# Mutating a nanobody against an FMN reductase-like protein

The surface this nanobody covers is a patch of loops and helix ends, where hydrophobic side chains lie among exposed backbone groups and a few charges. It belongs to an NADPH-dependent FMN reductase-like domain-containing protein from Hyphomicrobiales.

Target sequence: MALLVSRCWCYHKHLAMLIVKLIPEGLPMTKLLALSGSLRAVSMNKSVLEACSQLVPAGVSVALYAGLAGLPPFNPDLDGDKPPKKIVALRKQVGAADGLIISCPEYAHGIPGSFKNMLDWLVSCVEFPGKPVLLINTSPHSERITPLLMEVLMTMSAHVITSAALTLPLKGRKLDADGIAKSAEFGTPLRAGLASFVDGINAV

Starting nanobody: QLQLVESGGGLVQAGGSMRLSCAASRNIAYFPTGWHRQAPGKQRELVAKILSVRTKYADSVKGRFTISRDNTKNTVYLQMNSLKVEDTAVYYCAAYDFSAGEPYWGQGTQVTVSS

Modelled complex:
């Protein structure tokens, strides 16, 4: 608030001089898109992504993708000049993002079918290759999901996570997004991981 | 490991054009990559960057500079048009490897714009 008011003040006060005292708002906001692999109304994967919105550094936004359940089944016959409208919208949101945050459960030793379906629609698009991805694993005993996602994402040319997936053992802790964000056990490492991810995006 | 080598700098008159090249020693098609510059007595500043399909430009160069890349040559370019004396700086290429967790920088190339 104070920064915004100051910038408005500066413009009005210096109108007559044309001397531009550059206001430090020329740098674009960093935009992250959060993708939950769970369709459940209440999910640790959704909650941890909502907590990210509270924990990102200044100048960073997190939007939670809400369209997973509505995506049609992938069919390459439909992936031509005019793909389904929901796929156009998905690809636009991915294209507008500087990075992706993924939190995905393990179903039947694999990637959930609805989430894999979304990834299938992103295979051929120009918006996905080179996208930085941060993976969050909310259940450390789910040992297959992280390597499976890494394999798929690398095949799709995602620009992969800076060290290791963040592991936040939230299962059984009954925390919502606010509880995660305020927890020293979970909020502190999540904040640090997000800061490191954003620093990598903005390092160049 | 990853080496970046800038070329194409030199002396140019105000209003002129110049293209910088940044050749990478390996495939950087999917790395965030950018051009920065440092004028005498000033801090290094971002000029332009490319990340996936997104490009971003400093306000001072919008409309005059264009970043692009040729993935078949592992090369990123900065096309600089309508050059001004204030564009005089050392220009650095940078790329970030998220799996290594650190940026890589070239040695820089001098651009001097005379009036």
């Amino acid at each position: 608030m104070a920064l915004l008011v100051s910038r408005c003040w500066c413009y009005h006060k210096h109108l007559a001089m044309l001397i531009v005292k550059l206001i430090p708002e020329g740098l674009p906001m960093t935009k992250l898109l959060a993708l939950s692999g769970s369709l459940r109304a209440v999910s640790m994967n959704k909650s941890v992504l909502e907590a990210c919105s509270q924990l990102v550094p200044a100048g960073v936004s997190v939007a939670l993708y809400a369209g997973l359940a509505g995506l049609p089944p992938f069919n390459p016959d439909l992936d031509g000049d005019k793909p389904p409208k929901k796929i156009v919208a998905l690809r636009k949101q991915v294209g507008a993002a500087d990075g992706l945050i993924i939190s995905c459960p393990e179903y039947a030793h694999g990637i959930p079918g609805s989430f894999k379906n979304m990834l299938d629609w992103l295979v051929s698009c120009v918006e996905f290759p080179g996208k930085p991805v941060l993976l969050i694993n909310t259940s450390p005993h789910s040992e297959r999901i992280t390597p499976l996602l890494m394999e798929v994402l690398m095949t799709m040319s995602a620009h992969v996570i800076t060290s290791a997936a963040l592991t936040l053992p939230l299962k059984g802790r009954k925390l919502d997004a606010d509880g995660i964000a305020k927890s020293a056990e979970f909020g502190t490492p999540l904040r640090a991981g997000l800061a490191s991810f954003v620093d990598g995006i903005n390092a160049v | 490991q990853l080496q970046l080598v800038e070329s194409g700098g030199g002396l140019v008159q105000a209003g002129g054009s110049m293209r910088l090249s940044c050749a990478a020693s390996r495939n950087i098609a999917y790395f965030p990559t950018g051009w920065h510059r440092q004028a005498p007595g000033k801090q290094r500043e971002l000029v332009a960057k490319i990340l996936s399909v997104r490009t971003k430009y400093a306000d001072s160069v919008k409309g005059r500079f264009t970043i692009s890349r040729d993935n078949t040559k592992n090369t990123v370019y900065l096309q600089m048009n309508s050059l001004k004396v204030e564009d005089t700086a050392v220009y650095y290429c940078a790329a970030y490897d998220f799996s290594a967790g650190e940026p890589y920088w070239g040695q820089g190339t001098q651009v001097t714009v005379s009036s």

All structures and outcomes here are computed, not measured. Each design is made from, and compared with, the best so far, called the reference. Numbering runs sequentially along each chain and follows no antibody scheme.

## S to D at position 99

Q: Does this mutation tend to improve or spoil binding?

A: It is predicted to improve it, and the design becomes the reference. In CDR3, S99 only grazes target V160, and D99 has no steady partner. Elsewhere, binder Y30 gains contact with target H159 and binder L51 with target I201, while some packing on target P129 and V204 disappears. These shifts do not clearly explain the gain.

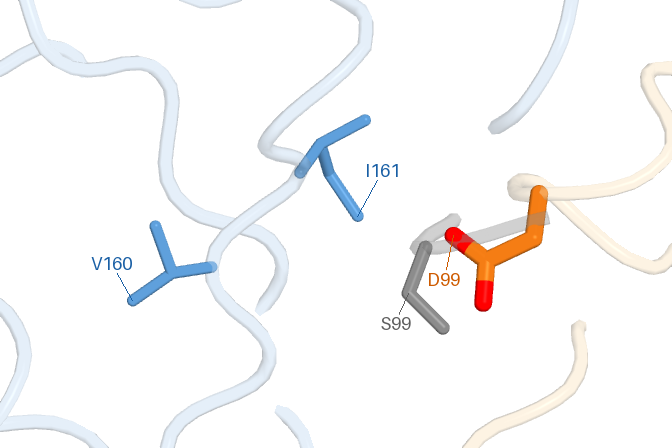
S to D at position 99 near target V160 and I161, with the old side chain gray, the new one orange and target residues blue. The close-ups each come from a single predicted structure, whose polar contacts are dashed; only those that persist from model to model count as bonds in the text.

## G to L at position 34, R to H at 54, F to T at 98

Q: What is the expected outcome of these mutations?

A: Probably much weaker binding, with no reliable placement on the target. In the reference, binder R54 forms a salt bridge with target D98, binder F98 lies against target H159, I161, G200 and I201, and binder G34 skims target V204. Lost charge, lost packing or crowding could each be responsible.

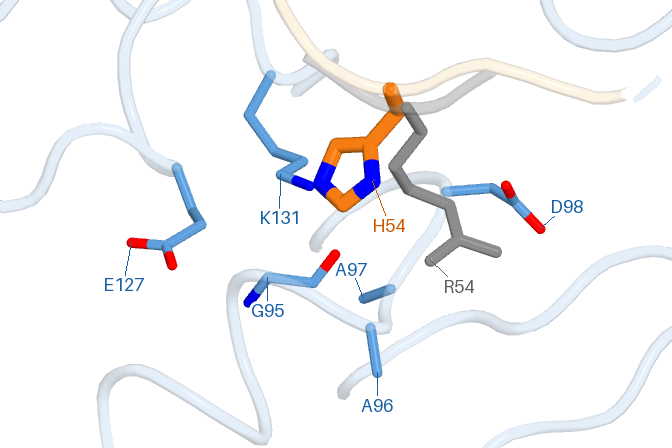
R to H at position 54, with target A96, A97 and D98.

## G to S at position 101

Q: Would skipping this mutation mean missing a better binder?

A: No, predicted binding declines. Neither residue makes steady contact with the target, and binder F98 even gains packing on target P132, so the contacts do not explain it. CDR3 may need glycine's backbone freedom here.

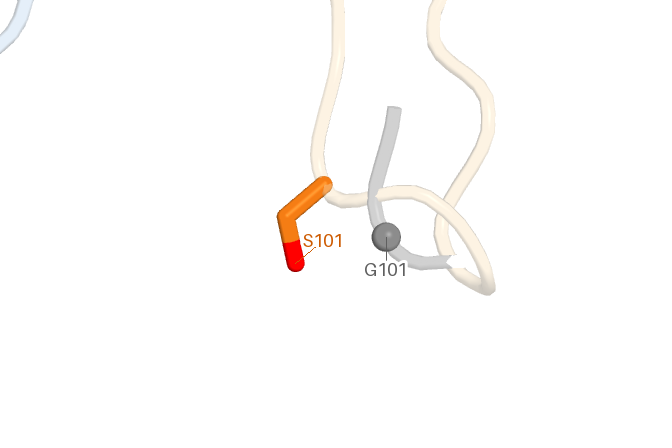
G to S at position 101 of the binder.

## V to R at position 53, A to E at 95, Y to L at 96

Q: After these mutations, does the nanobody bind more or less avidly?

A: Far less avidly, the prediction suggests, and its position becomes uncertain. In the reference, binder V53 rests on target E127, binder Y96 covers target G200 and A203, and binder A95 brushes target V204. Burying a charge or losing the aromatic ring might hurt, but the effects cannot be separated.

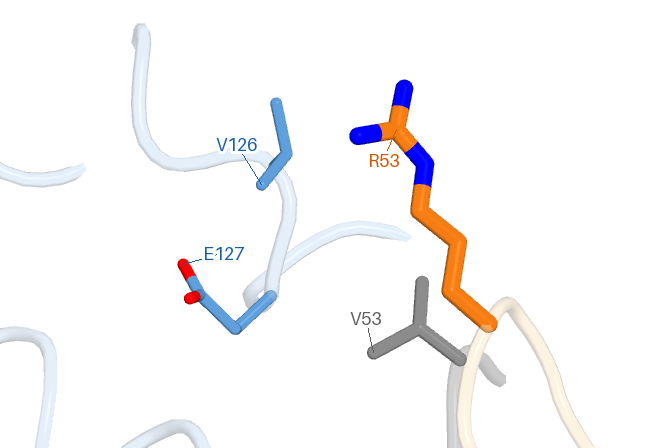
V to R at position 53, with target V126 and E127.

## Y to F at position 30, K to N at 56, F to M at 98

Q: Do these mutations weaken binding?

A: No, they strengthen predicted binding, and all three enter the reference. In CDR1, F30 keeps tyrosine's backbone hydrogen bond to target H159 and adds packing on target S157. In CDR2, N56 rests on target P28, giving up lysine's salt bridge to target D98 and hydrogen bond to target M29.

In CDR3, flexible M98 fits against target P132, I161, G200 and I201 but leaves H159, which now hydrogen-bonds to binder D99. This design alone cannot assign the credit.

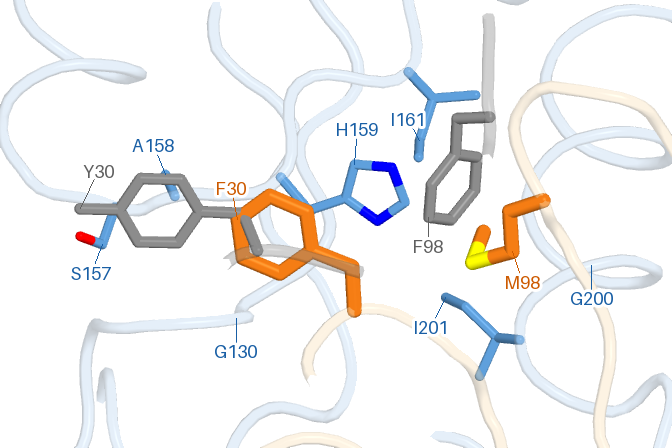
F to M at position 98 and Y to F at position 30, with target S157, H159, I161 and I201.

## P to L at position 103

Q: Is this mutation likely to help or harm binding?

A: It is predicted to help greatly, and L103 joins the reference. Proline has no steady target contact, whereas leucine just reaches target A203 and V204. Binder S52 also gains packing on target K131, and binder R54 on target D98. Leucine's light touch seems too small to explain the gain, so removing proline may also let CDR3 settle better.

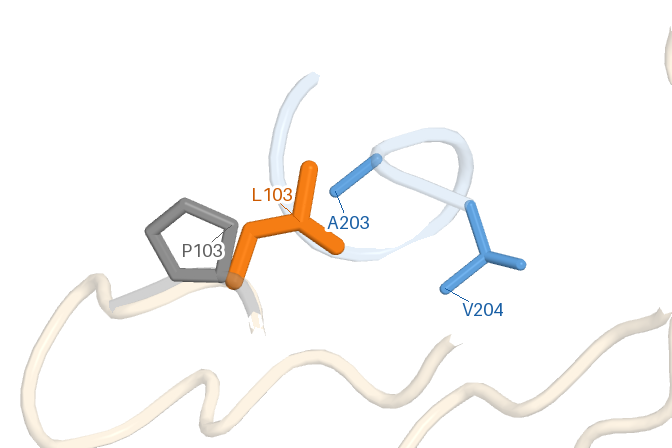
P to L at position 103, with target A203 and V204.

## V to L at position 53, A to M at 94, Y to M at 96

Q: What should we expect from this combination?

A: Probably greatly diminished binding. Binder L53 trades target G95 and E127 for V126, binder M94 presses on target V204, and binder M96 keeps tyrosine's partners, target G200 and A203. Binder S52 loses its packing on target K131. Much of the contact survives, so the size of the loss has no clear explanation.

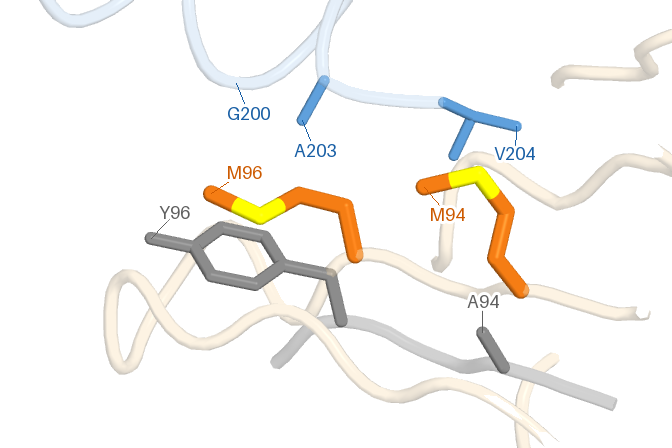
Y to M at position 96 and A to M at position 94, with target G200, A203 and V204.

## F to Y at position 30

Q: Would leaving this mutation out mean overlooking a better binder?

A: No, modelled binding falls. The added hydroxyl hydrogen-bonds to the backbone of target S157, but packing on target S157 and A158 is lost. This isolates one of the three earlier mutations and suggests that a snug ring is worth more here than an extra polar bond.

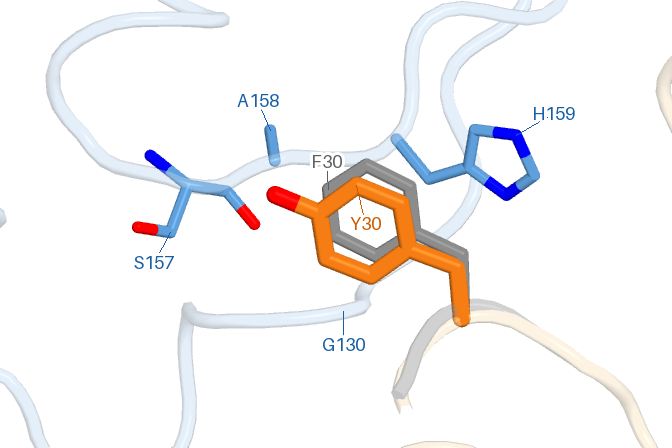
F to Y at position 30, with target G130, S157, A158 and H159.

## M to V at position 98

Q: Does the nanobody hold on more or less tightly after this mutation?

A: Far less tightly, by prediction, and no dependable binding mode emerges. Binder M98 reaches into the hydrophobic patch around target P132, I161 and I201. Short, branched valine probably cannot span that distance.

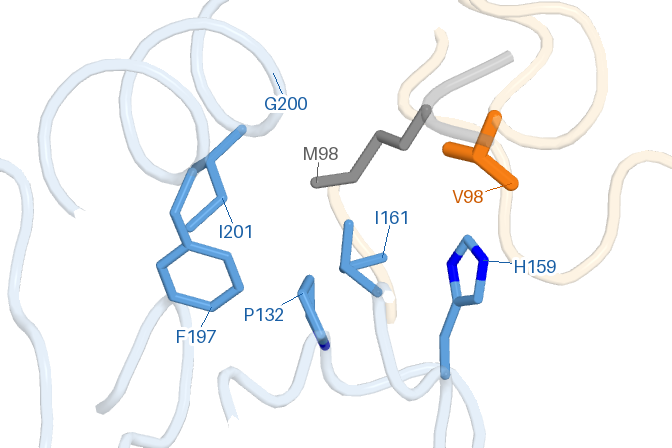
M to V at position 98, with target P132, I161, F197 and I201.

## P to N at position 32

Q: Does this mutation weaken binding?

A: Yes, predicted binding drops sharply. In CDR1, P32 packs against target V204, whereas asparagine hydrogen-bonds to the backbone of target G200, I201 and A203. CDR2 gains contacts with target N202, but binder F30 loses its backbone bond to target H159, and binder L51 leaves target P132. The new bonds may come at the cost of a loop shape that proline supports.

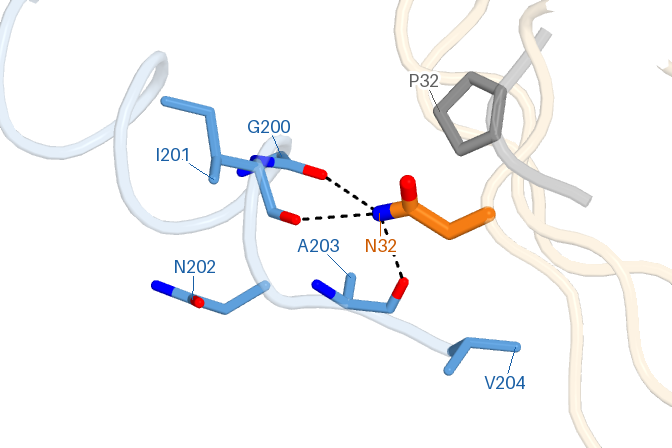
P to N at position 32, with target G200 through V204.

## K to Y at position 49

Q: Does this mutation tend to improve binding or spoil it?

A: It is predicted to spoil it badly, leaving the complex poorly defined. Binder K49, in CDR2, lies against target V204, the last residue of that chain. A rigid, broad ring may not fit where slender lysine does.

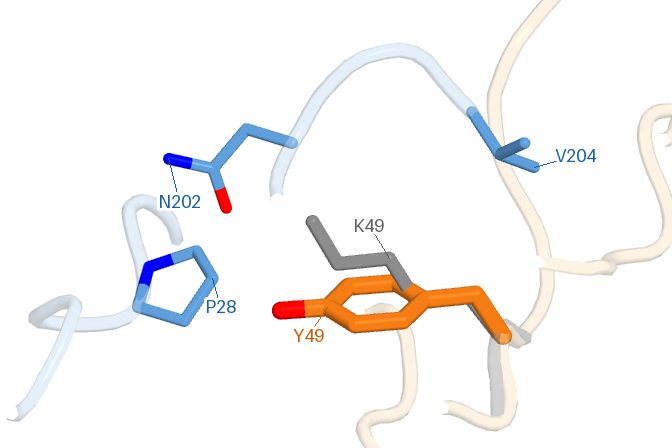
K to Y at position 49, with target P28, N202 and V204.

## F to D at position 30, N to Y at 56, L to T at 103

Q: What is the expected effect of these three together?

A: Probably far weaker binding, without a convincing docked arrangement. Aspartate puts a charge where binder F30 lays its ring on target G130 and S157 through H159. The other mutations add bulk beside target P28 and shorten the side chain near target V204. Any of them could contribute.

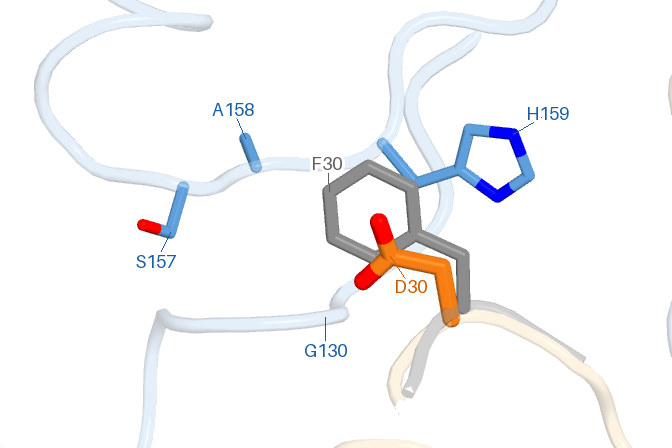
F to D at position 30, with target G130, S157, A158 and H159.

## M to F at position 98

Q: Would dropping this mutation cost us a better binder?

A: No, predicted binding is about the same, and the reference keeps M98. Phenylalanine covers the same hydrophobic patch and adds target H159. Meanwhile, binder P32, R54 and D99 lose packing on target V204, D98 and H159, respectively. Either large nonpolar side chain seems to serve.

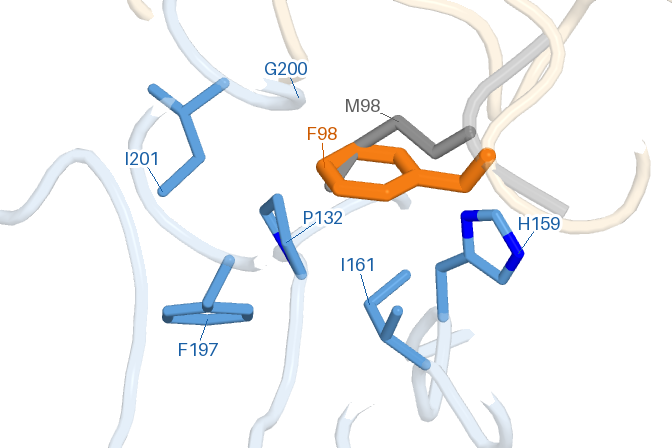
M to F at position 98, with target P132, H159, I161 and I201.

## G to V at position 34, L to W at 51, R to H at 54

Q: Is binding more or less avid after these mutations?

A: Much less avid, as modelled, and the nanobody cannot be placed with confidence. Binder L51 sits against target P132 and I201, where tryptophan may be too large. Valine could crowd target V204, and histidine is unlikely to preserve the salt bridge to target D98. No single cause is isolated.

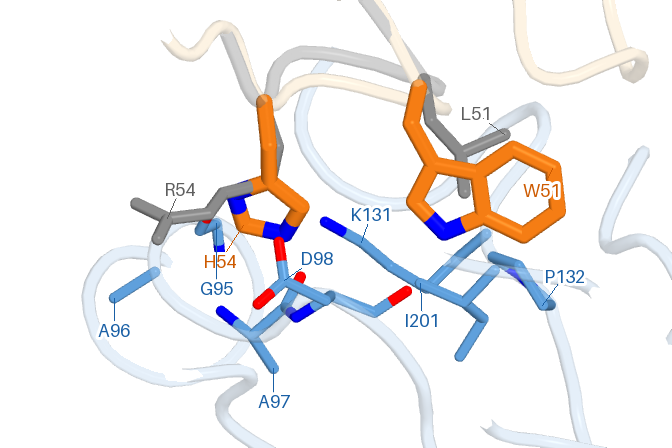
R to H at position 54 and L to W at position 51, with target A96, D98, P132 and I201.

## S to T at position 52, R to F at 54, M to I at 98

Q: Does this combination weaken binding?

A: Yes, severely in the prediction, which yields no trustworthy complex. Binder S52 hydrogen-bonds to the backbone of target P129, where an added methyl might interfere. Phenylalanine removes the charge facing target D98, and isoleucine branches early, like the valine tried at binder position 98. The blame may be shared.

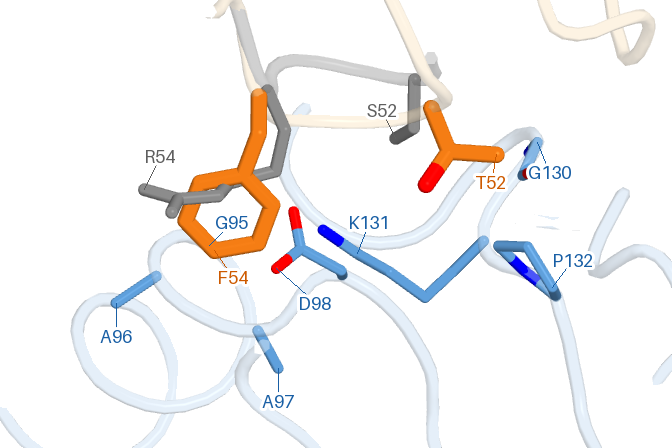
R to F at position 54 and S to T at position 52, with target A96, D98, G130 and K131.

## R to Y at position 54

Q: Is this mutation likely to improve or impair binding?

A: It is predicted to impair it greatly, with no settled position on the target. Although close to the like charge of target K31, binder R54 pairs with target D98, hydrogen-bonds to the backbone of target A96 and packs along that stretch. Tyrosine cannot form the salt bridge. This single mutation suggests that losing arginine also hurts the designs carrying histidine or phenylalanine here.

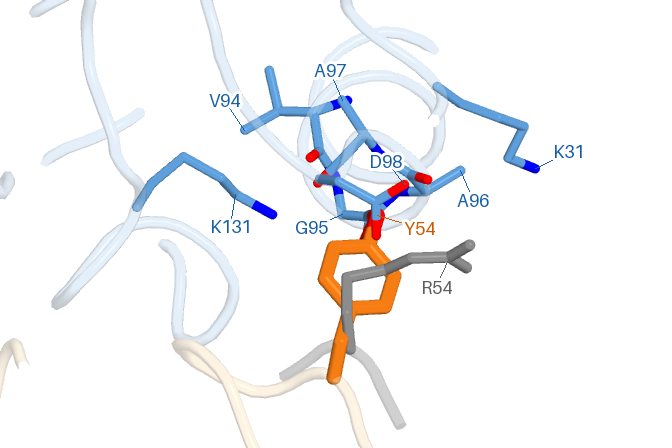
R to Y at position 54, with target K31, A96, A97 and D98.

## The resulting design

The best design is the reference established by P to L at position 103. It also carries Y to F at 30, K to N at 56, F to M at 98 and S to D at 99. Its interface is modelled with confidence, and its predicted binding is far better than that of the starting nanobody.

Final sequence: QLQLVESGGGLVQAGGSMRLSCAASRNIAFFPTGWHRQAPGKQRELVAKILSVRTNYADSVKGRFTISRDNTKNTVYLQMNSLKVEDTAVYYCAAYDMDAGELYWGQGTQVTVSS

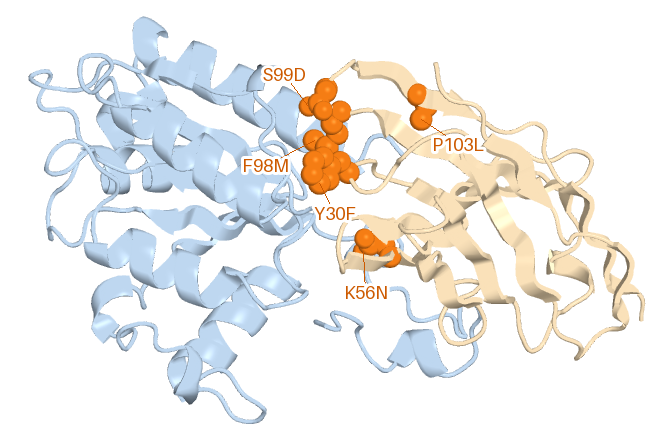
The whole final complex, with the target pale blue, the binder pale orange and side chains that differ from the start as orange spheres.

## What this target wants from a binder

The predictions favor nonpolar packing flanked by a few polar anchors. Binder position 98 suits methionine or phenylalanine against target P132, I161 and I201, and position 30 prefers phenylalanine to tyrosine beside target S157 through H159. Binder R54 supplies the salt bridge to target D98.

Around target V204, the favored binder residues are P32, K49 and L103. Binder D99 and G101 also fare better than serine, for less clear reasons. Binder L51, S52, V53 and Y96 line the interface, but they change only in combinations, so their individual needs remain uncertain.

The predictions argue against valine at binder position 98, tyrosine at 49 or 54, and trading packing for extra hydrogen bonds at 30 or 32.